Tuning a nanobody against a short-chain dehydrogenase

The target, a short-chain dehydrogenase from Vibrionaceae: MKILIIGASKGLGFYLSHHFQDAEVYTISRIKIDSEGINAYQVDVSPDKNPDYSFLHGVKFDLIVYLASLWGESAQLKTSELVNFLNVGPIGYLNVINELIDMGSVNEKCKIVSIGSTAEISESRQYPAFKISKKLLNEISKNLQSIHKNLNFTHFTMGGIGEGRIENSSVAQIINNIISLDENTVVSHITLKSNDDV

The starting nanobody: QVKLQESGGGLVQPGESLTLSCAVSVRNLDEYPLGWYRQAPGKQREMVASIFLGVHTKYLDSVKGRFTVSRDNTKNTVKLQMNSLKPEDTAIYYCNAVYFLLFSDEHYWGQGTQVTVSS

Folding the sequences together gives this model.
């Protein structure tokens, strides 16, 4: 099984890249990870950086997880700030998925996972650029599924990860379950919360 | 709160062995890369050994083959077996745990334990 983790240099993405021990793992991040047995590549996914994905030519993925995202306060919702959030998140996602499809680097029924946030469904005065970026990411996932009926798109709307909150291993377990489903069953959306979030 | 407590440091002769141990107060050790760092006087802190998910290990080149990192999920401990100790291994050794948040990492450190290899 061939797996691509985008946004893998830290956080959940780093965890997931090391979780799949029996798979051929490829990673993309702005800071190249140095882990034995992982095919790591340094790429900035923002379309305005003109990312080159040709190094993935001839590789066909069964799972793609997109975690590249900015995080931070944006209470004033400045234009350049929103553009940066959109470029790294939803537009970067659309761009890399289109490139991989055009290159033939996705297998039939490839599982394509995007990672959003409960900010999509809550009131946020401090994080509107983050919220907007995650809402658009979800909408892009839905539309890509409608266009590519031979692929399986899943969007996660996630609460906080932390000690006593959502565990990285729980996210990994759900992704394993999505991989194990029959090819005719699509999980379109999952909301994950910890007990503290309900 | 994540708490780390080192033990096992001391004064030894060149060629001798020590075992460092670190008690890690967490719910699930698999959530954390665990490691040992050291800092000699006048030098920057450097990674000595790390272990993640029981299988992903890394070692500083100068200790490879002499030091072994391991963990015990049932006791919530990480250990550093130090064999063939040399005077240049003299340092304060720190236990480290990393927790992966959604978009960032948090580092937790112990207080350190002194290892002195006399000549």

Residues are numbered sequentially along each chain, with no antibody numbering scheme. The nanobody's CDR1 loop lies against the target's E163 and E167 to S169, CDR2 meets a helix carrying F14, Y15 and H18, and CDR3 reaches from K10 and L12 toward W71, F130 and I161. Every structure and binding effect here is computed, and none is measured. Each variant is compared with the parent, the best design up to that point.

The first variant is R27H/F100V. The binder's R27 rests on the target's E163 and hydrogen-bonds to it through its backbone, while F100 lies against G11, F14 and Y15, with a backbone bond to N168. Would these replacements make binding worse or better? Much worse, the prediction says. No reliable bound structure emerges. Losing the phenyl ring may matter, but the effects of the two replacements cannot be separated.

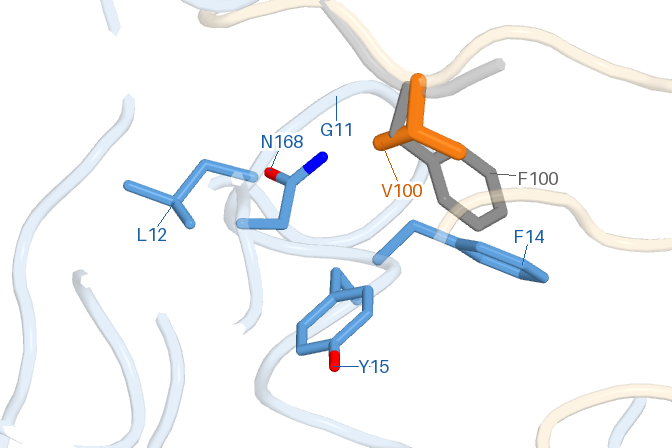
F100V among the target's G11, L12, F14, Y15 and N168, with the old side chain gray, the new one orange and target residues blue. Each close-up shows one of several predicted models, with close polar atoms joined by dashes; some don't hold up in repeat predictions, and the text doesn't count them.

The binder's F52 sits against the target's F14, Y15 and H18. Does F52R reduce binding? Yes, the predicted loss is large, and the nanobody can no longer be placed with confidence. A flexible, charged side chain is probably a poor partner for this patch of rings.

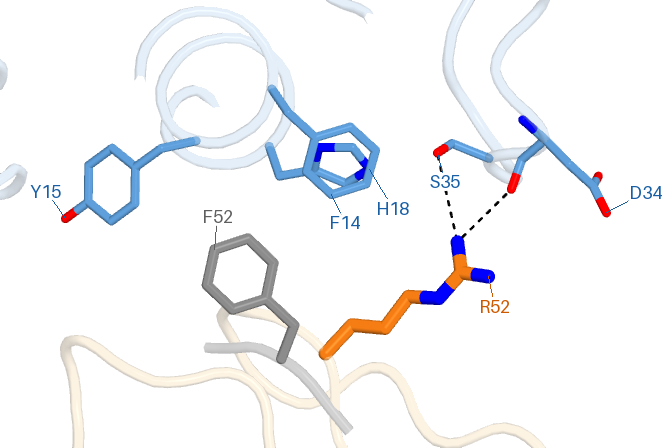
F52R with the target's F14, Y15, H18, D34 and S35.

The binder's H56 touches the target's H18 and bonds to its backbone, and F103 nestles against S69, W71 and F130. How does H56Y/F103Y rate as a modification? Beneficial, by prediction, and it becomes the parent. Y56 keeps the old contacts and reaches Q21, while Y103 adds a hydrogen bond to K134. The binder's L102 also gains a backbone bond with the target's L12. Both tyrosines seem to preserve ring packing while extending its reach, though either could be responsible for the gain.

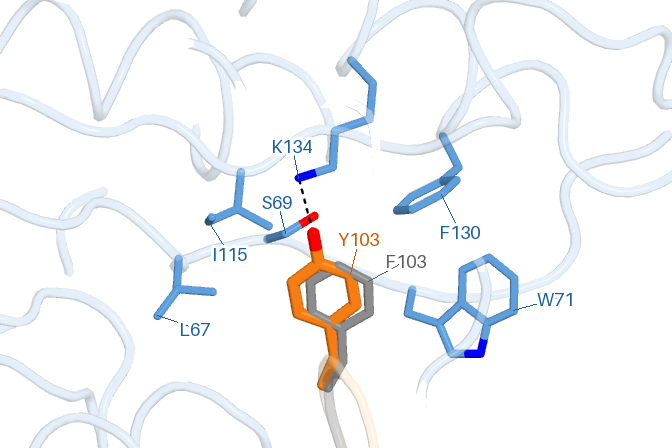
F103Y with the target's L67, S69, W71, I115, F130 and K134.

The binder's Y99 covers the target's I161, G162 and E163 and bonds to the backbone of G162. In which direction does Y99A shift binding? Upward: predicted binding improves, and this is the new parent. A99 makes no lasting target contact, but the binder's V26 now meets E163. Perhaps removing the ring lets the neighboring loops settle better, although the contacts alone do not explain the gain.

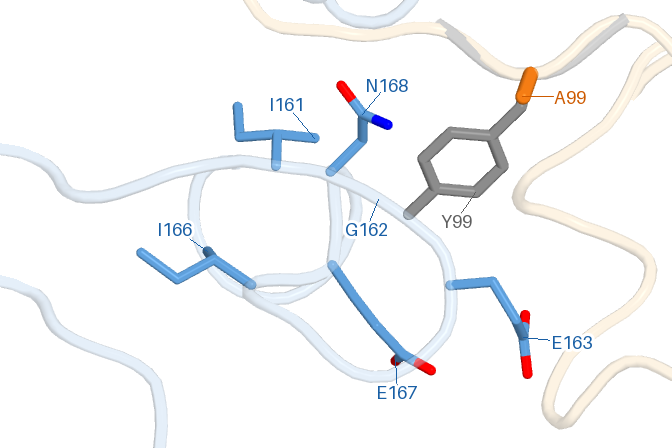
Y99A with the target's I161, G162, E163, I166, E167 and N168.

The binder's V55 only grazes the target's Q21, while F100 still lies against G11, F14 and Y15. Which way does affinity move with V55I/F100A? Downward, in the model. I55 makes fuller contact with Q21, and the binder's P33 and Y103 gain contacts too. A100 keeps G11 and the backbone bond to N168 but loses F14 and Y15. That lost aromatic packing is the likelier cause, though it is not tested alone.

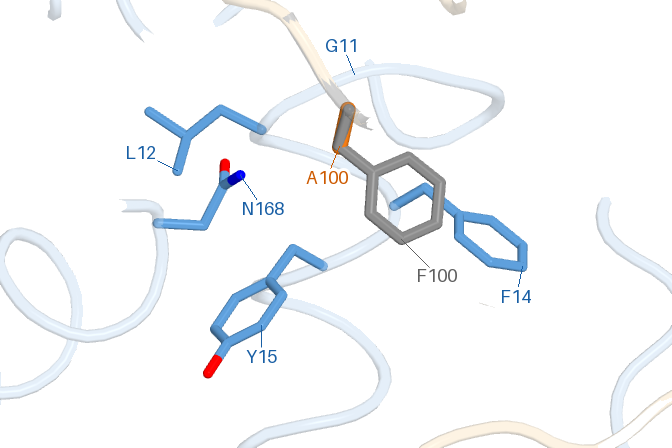
F100A with the target's G11, L12, F14, Y15 and N168.

The binder's V98 has no consistent contact with the target. Could V98I give a tighter hold? No, the predicted hold stays similar, and the parent is kept. Isoleucine does not engage the target either, so the extra carbon apparently has little to contribute.

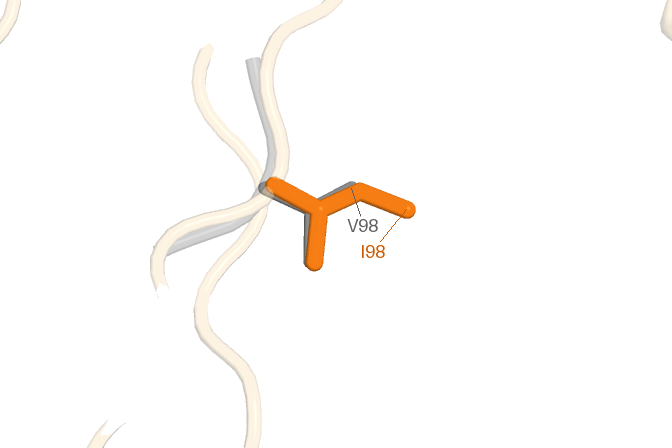
V98I, with no target residue near enough to draw.

Back on the target's F14, Y15 and H18 sits the binder's F52. Would F52G make binding worse or better? Worse, as computed. Glycine leaves the patch uncovered. Elsewhere the binder gains some contacts, but its Y56 loses the bond to the target's H18 and its E31 loses one to N168. The ring probably helps seat the surrounding loops as well as supplying its own packing.

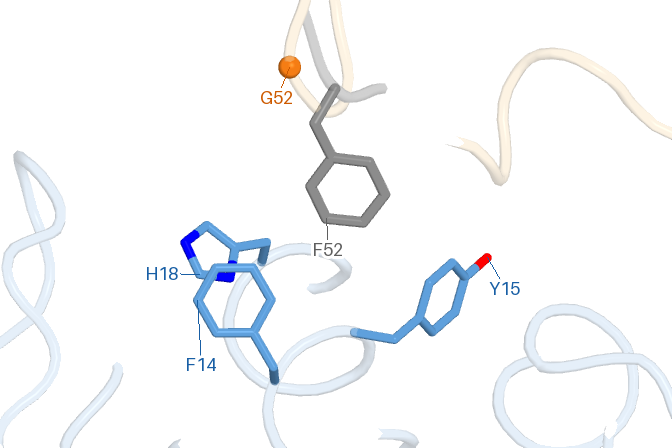
F52G with the target's F14, Y15 and H18.

In this parent, the binder's R27 has a backbone bond to the target's E163, touches G164 and forms a salt bridge with E167. Does R27Q reduce binding? No, predicted binding holds, and the parent stays. Q27 retains only the backbone bond, which suggests that the salt bridge is worth little, as is common for charge pairs exposed to water.

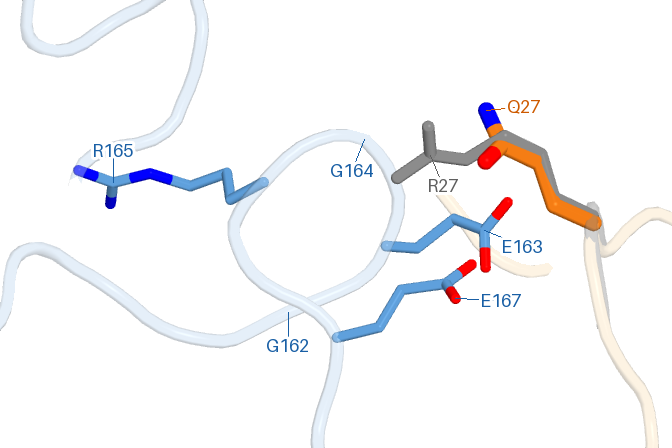
R27Q with the target's G162, E163, G164, R165 and E167.

The binder's L101 and L102 both make backbone-to-backbone bonds with the target's L12, and L102 also leans on L12 and I161. How does L101S/L102W rate? Very harmful, the model predicts. S101 keeps its bond, but W102 leaves L12, contacting I115, G116, M158 and I161 and bonding to the backbone of G159. The bulky ring may pull the loop from its seat, and the serine may also cost something.

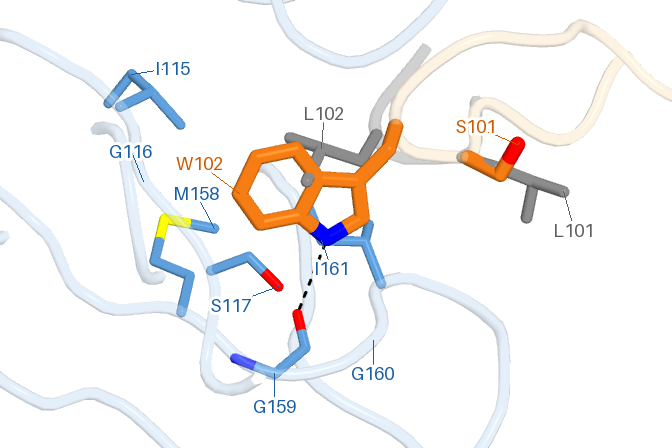
L101S/L102W with the target's I115, G116, S117 and M158 to I161.

The binder's E31 hydrogen-bonds to the backbones and side chains of the target's N168 and S169, despite lying against the like-charged E167. V55 just brushes Q21. In which direction does E31N/V55Y shift binding? Downward: predicted binding deteriorates. Y55 rests on Q21, while N31 holds S169 but loses N168. Relieving the charge repulsion may not repay the lost bonds, though the tyrosine could contribute to the drop.

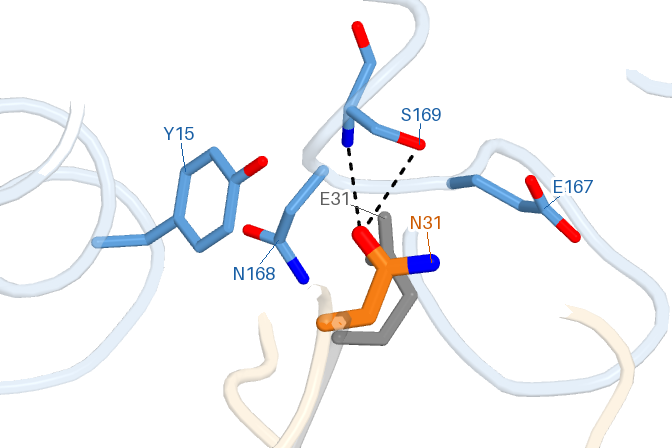
E31N with the target's Y15, E167, N168 and S169.

The binder's F52 covers the target's F14, Y15 and H18, and Y103 lies against S69, W71 and F130 while bonding to K134. Which way does affinity move with F52S/Y103S? Sharply downward in the prediction, which yields no trustworthy complex. Small polar serines presumably cannot replace the rings on these separate patches, but the share of each is unknown.

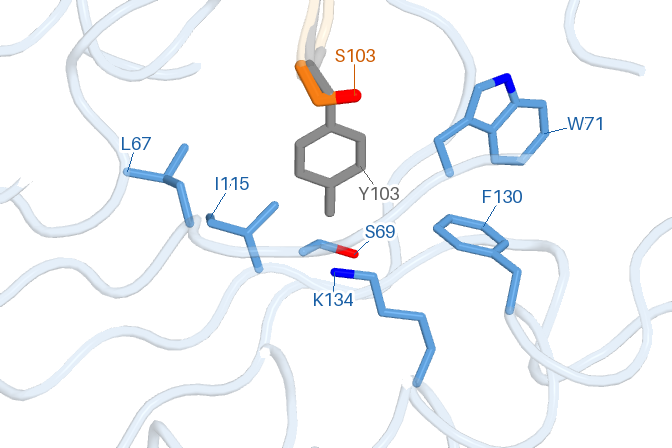
Y103S with the target's L67, S69, W71, I115, F130 and K134.

F52Y adds just a hydroxyl to the binder's ring on the target's F14, Y15 and H18. Could it give a tighter hold? No, the predicted hold is looser. Y52 keeps F14 and H18 but loses Y15, which the binder's E31 now contacts, and its V26 and R27 let go of the target's E163. The fit seems close enough that even a hydroxyl shifts the binder.

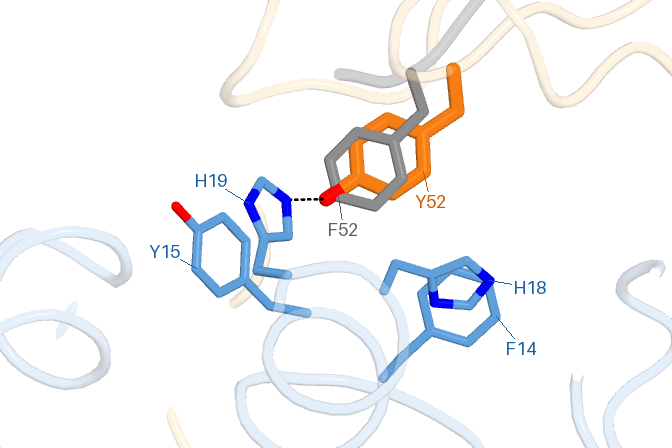
F52Y with the target's F14, Y15, H18 and H19.

The binder's E31 bonds to the target's N168 and S169, and L101 pairs its backbone with L12. Would E31S/L101V make binding worse or better? Far worse, by prediction. V101 keeps the backbone bond, whereas S31 merely skims Y15, E167 and S169. Serine looks too short to make glutamate's hydrogen bonds, although the branched valine might also disturb CDR3.

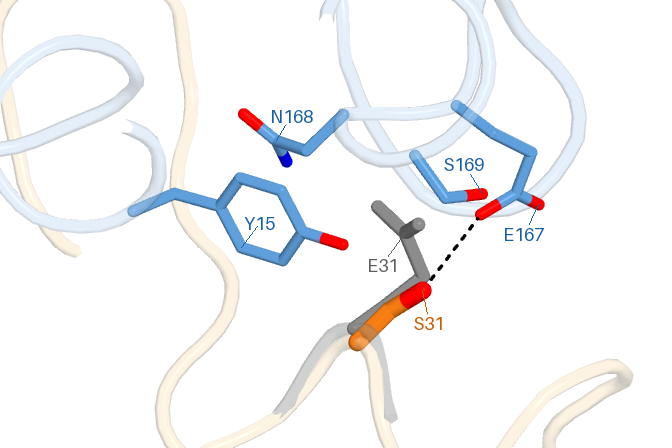
E31S with the target's Y15, E167, N168 and S169.

Neither P33 nor Y108 of the binder is in steady contact with the target. Does P33L/Y108W reduce binding? No, predicted binding increases, and this variant becomes the parent. The new side chains do not engage the target either, but the binder's Y103 now lies against the target's K134 and bonds to the backbone of I115. An indirect effect on loop shape is plausible. Still, the same Y103 contacts appear with V55I/F100A, so they do not guarantee a gain.

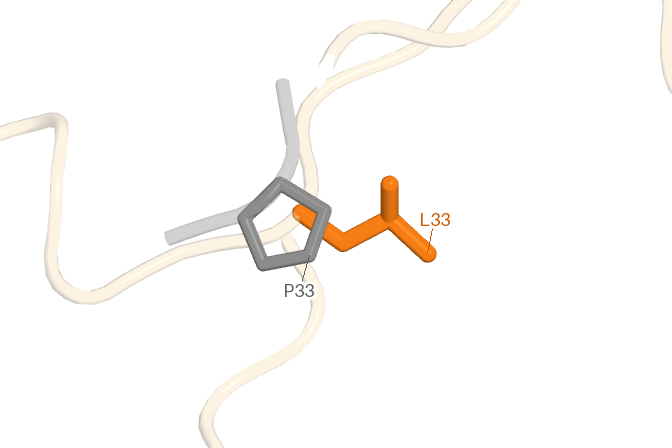
P33L, with no target residue within drawing range.

The binder's R27 now has only its backbone bond to the target's E163, while L102 bonds to L12 and touches both L12 and I161. How does R27K/L102D rate? Harmful, as modelled. K27 keeps its bond. D102 abandons L12 for G160 and I161, bonding to the latter's backbone, and the binder's Y103 loses its recent gains. Since position 27 tolerates glutamine, the likelier problem is a charge in leucine's hydrophobic spot.

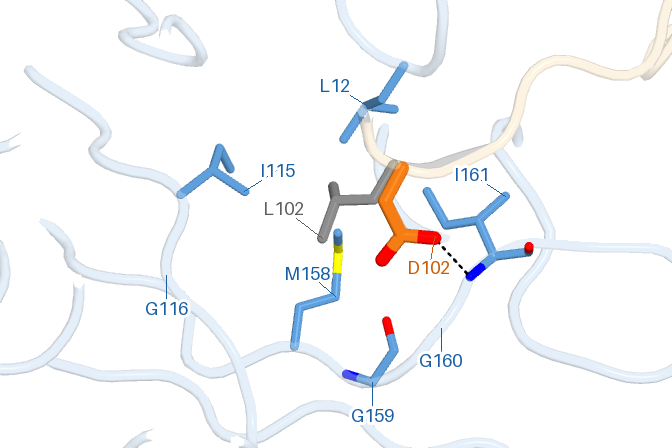
L102D with the target's L12, I115, G116 and M158 to I161.

The binder's L53 rests on the target's H18. In which direction does L53M shift binding? Downward: the computed binding weakens. M53 touches Y15 and H19 as well as H18, so the contacts do not account for the loss. Compact leucine may simply fit better than flexible methionine.

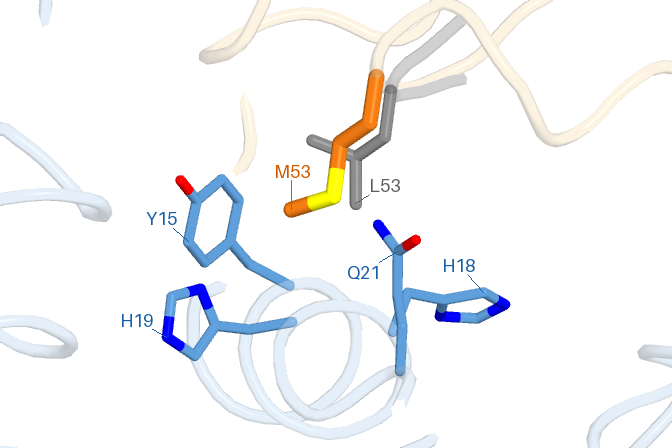
L53M with the target's Y15, H18, H19 and Q21.

The binder's E31 bonds to the target's N168 and S169 beside E167, and Y32 hydrogen-bonds to E163. Which way does affinity move with E31R/Y32W? Steeply downward, the model says. R31 forms salt bridges with E163 and E167 but gives up N168 and S169. W32 hardly reaches E163, and the binder's R27 loses its bond there. Matching charges apparently cannot make up for this broken hydrogen-bond network.

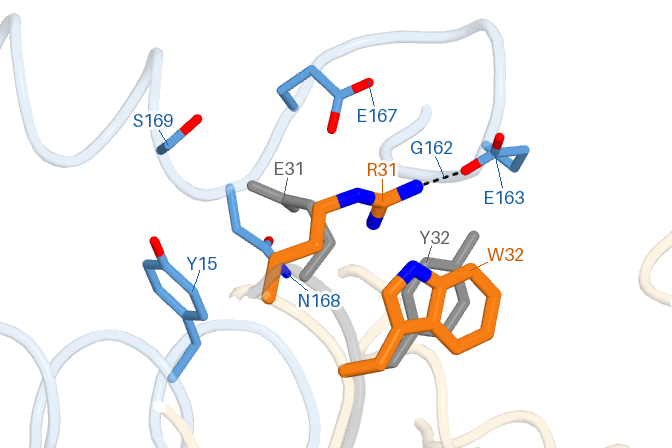
E31R/Y32W with the target's Y15, G162, E163, E167, N168 and S169.

The binder's L53 sits on the target's H18, and D105 lies against K10 and bonds to the backbone of G11. Could L53H/D105L give a tighter hold? No, a much looser one is predicted. H53 touches Y15 and H18, L105 scarcely meets G11, and the binder's Y103 loses its bond to I115. Leucine's side chain can neither accept a hydrogen bond nor complement lysine's charge, which may explain the loss, though histidine could add to it.

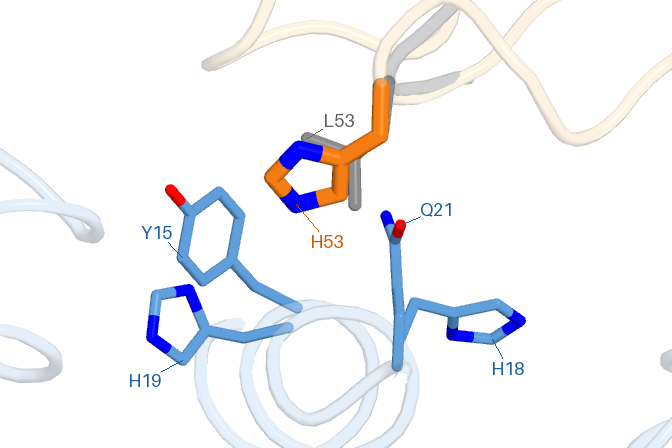
L53H with the target's Y15, H18, H19 and Q21.

The best design overall carries P33L/H56Y/Y99A/F103Y/Y108W. It is predicted to bind far better than the start, with a confidently modelled interface.

Its sequence: QVKLQESGGGLVQPGESLTLSCAVSVRNLDEYLLGWYRQAPGKQREMVASIFLGVYTKYLDSVKGRFTVSRDNTKNTVKLQMNSLKPEDTAIYYCNAVAFLLYSDEHWWGQGTQVTVSS

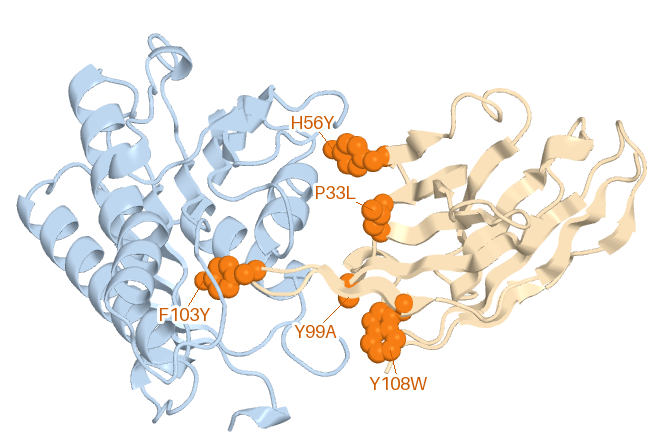
The final complex, with the target pale blue, the binder pale orange and side chains that differ from the start as orange spheres.

For this target, the predictions favor binder rings on the helix carrying F14, Y15 and H18. The clearest case is phenylalanine at binder position 52, where even tyrosine falls short, supported by L53, Y56 and probably F100. In CDR3, they favor L101 and L102 along the target's L12, tyrosine at 103 between W71, F130 and K134, and aspartate at 105 beside K10 and G11. In CDR1, they favor E31 bonding to the target's N168 and S169, and Y32 bonding to E163. Much of this rests on paired replacements, so individual preferences remain inferences.

Alanine is favored over tyrosine at binder position 99, L33 and W108 help as a pair without touching the target, and positions 27 and 98 allow some freedom. The predictions argue against shrinking the rings at 52, 100 and 103, putting bulk or charge at 102, and trading the hydrogen bonds of E31 for salt bridges. Extra contacts alone are no assurance of better predicted binding.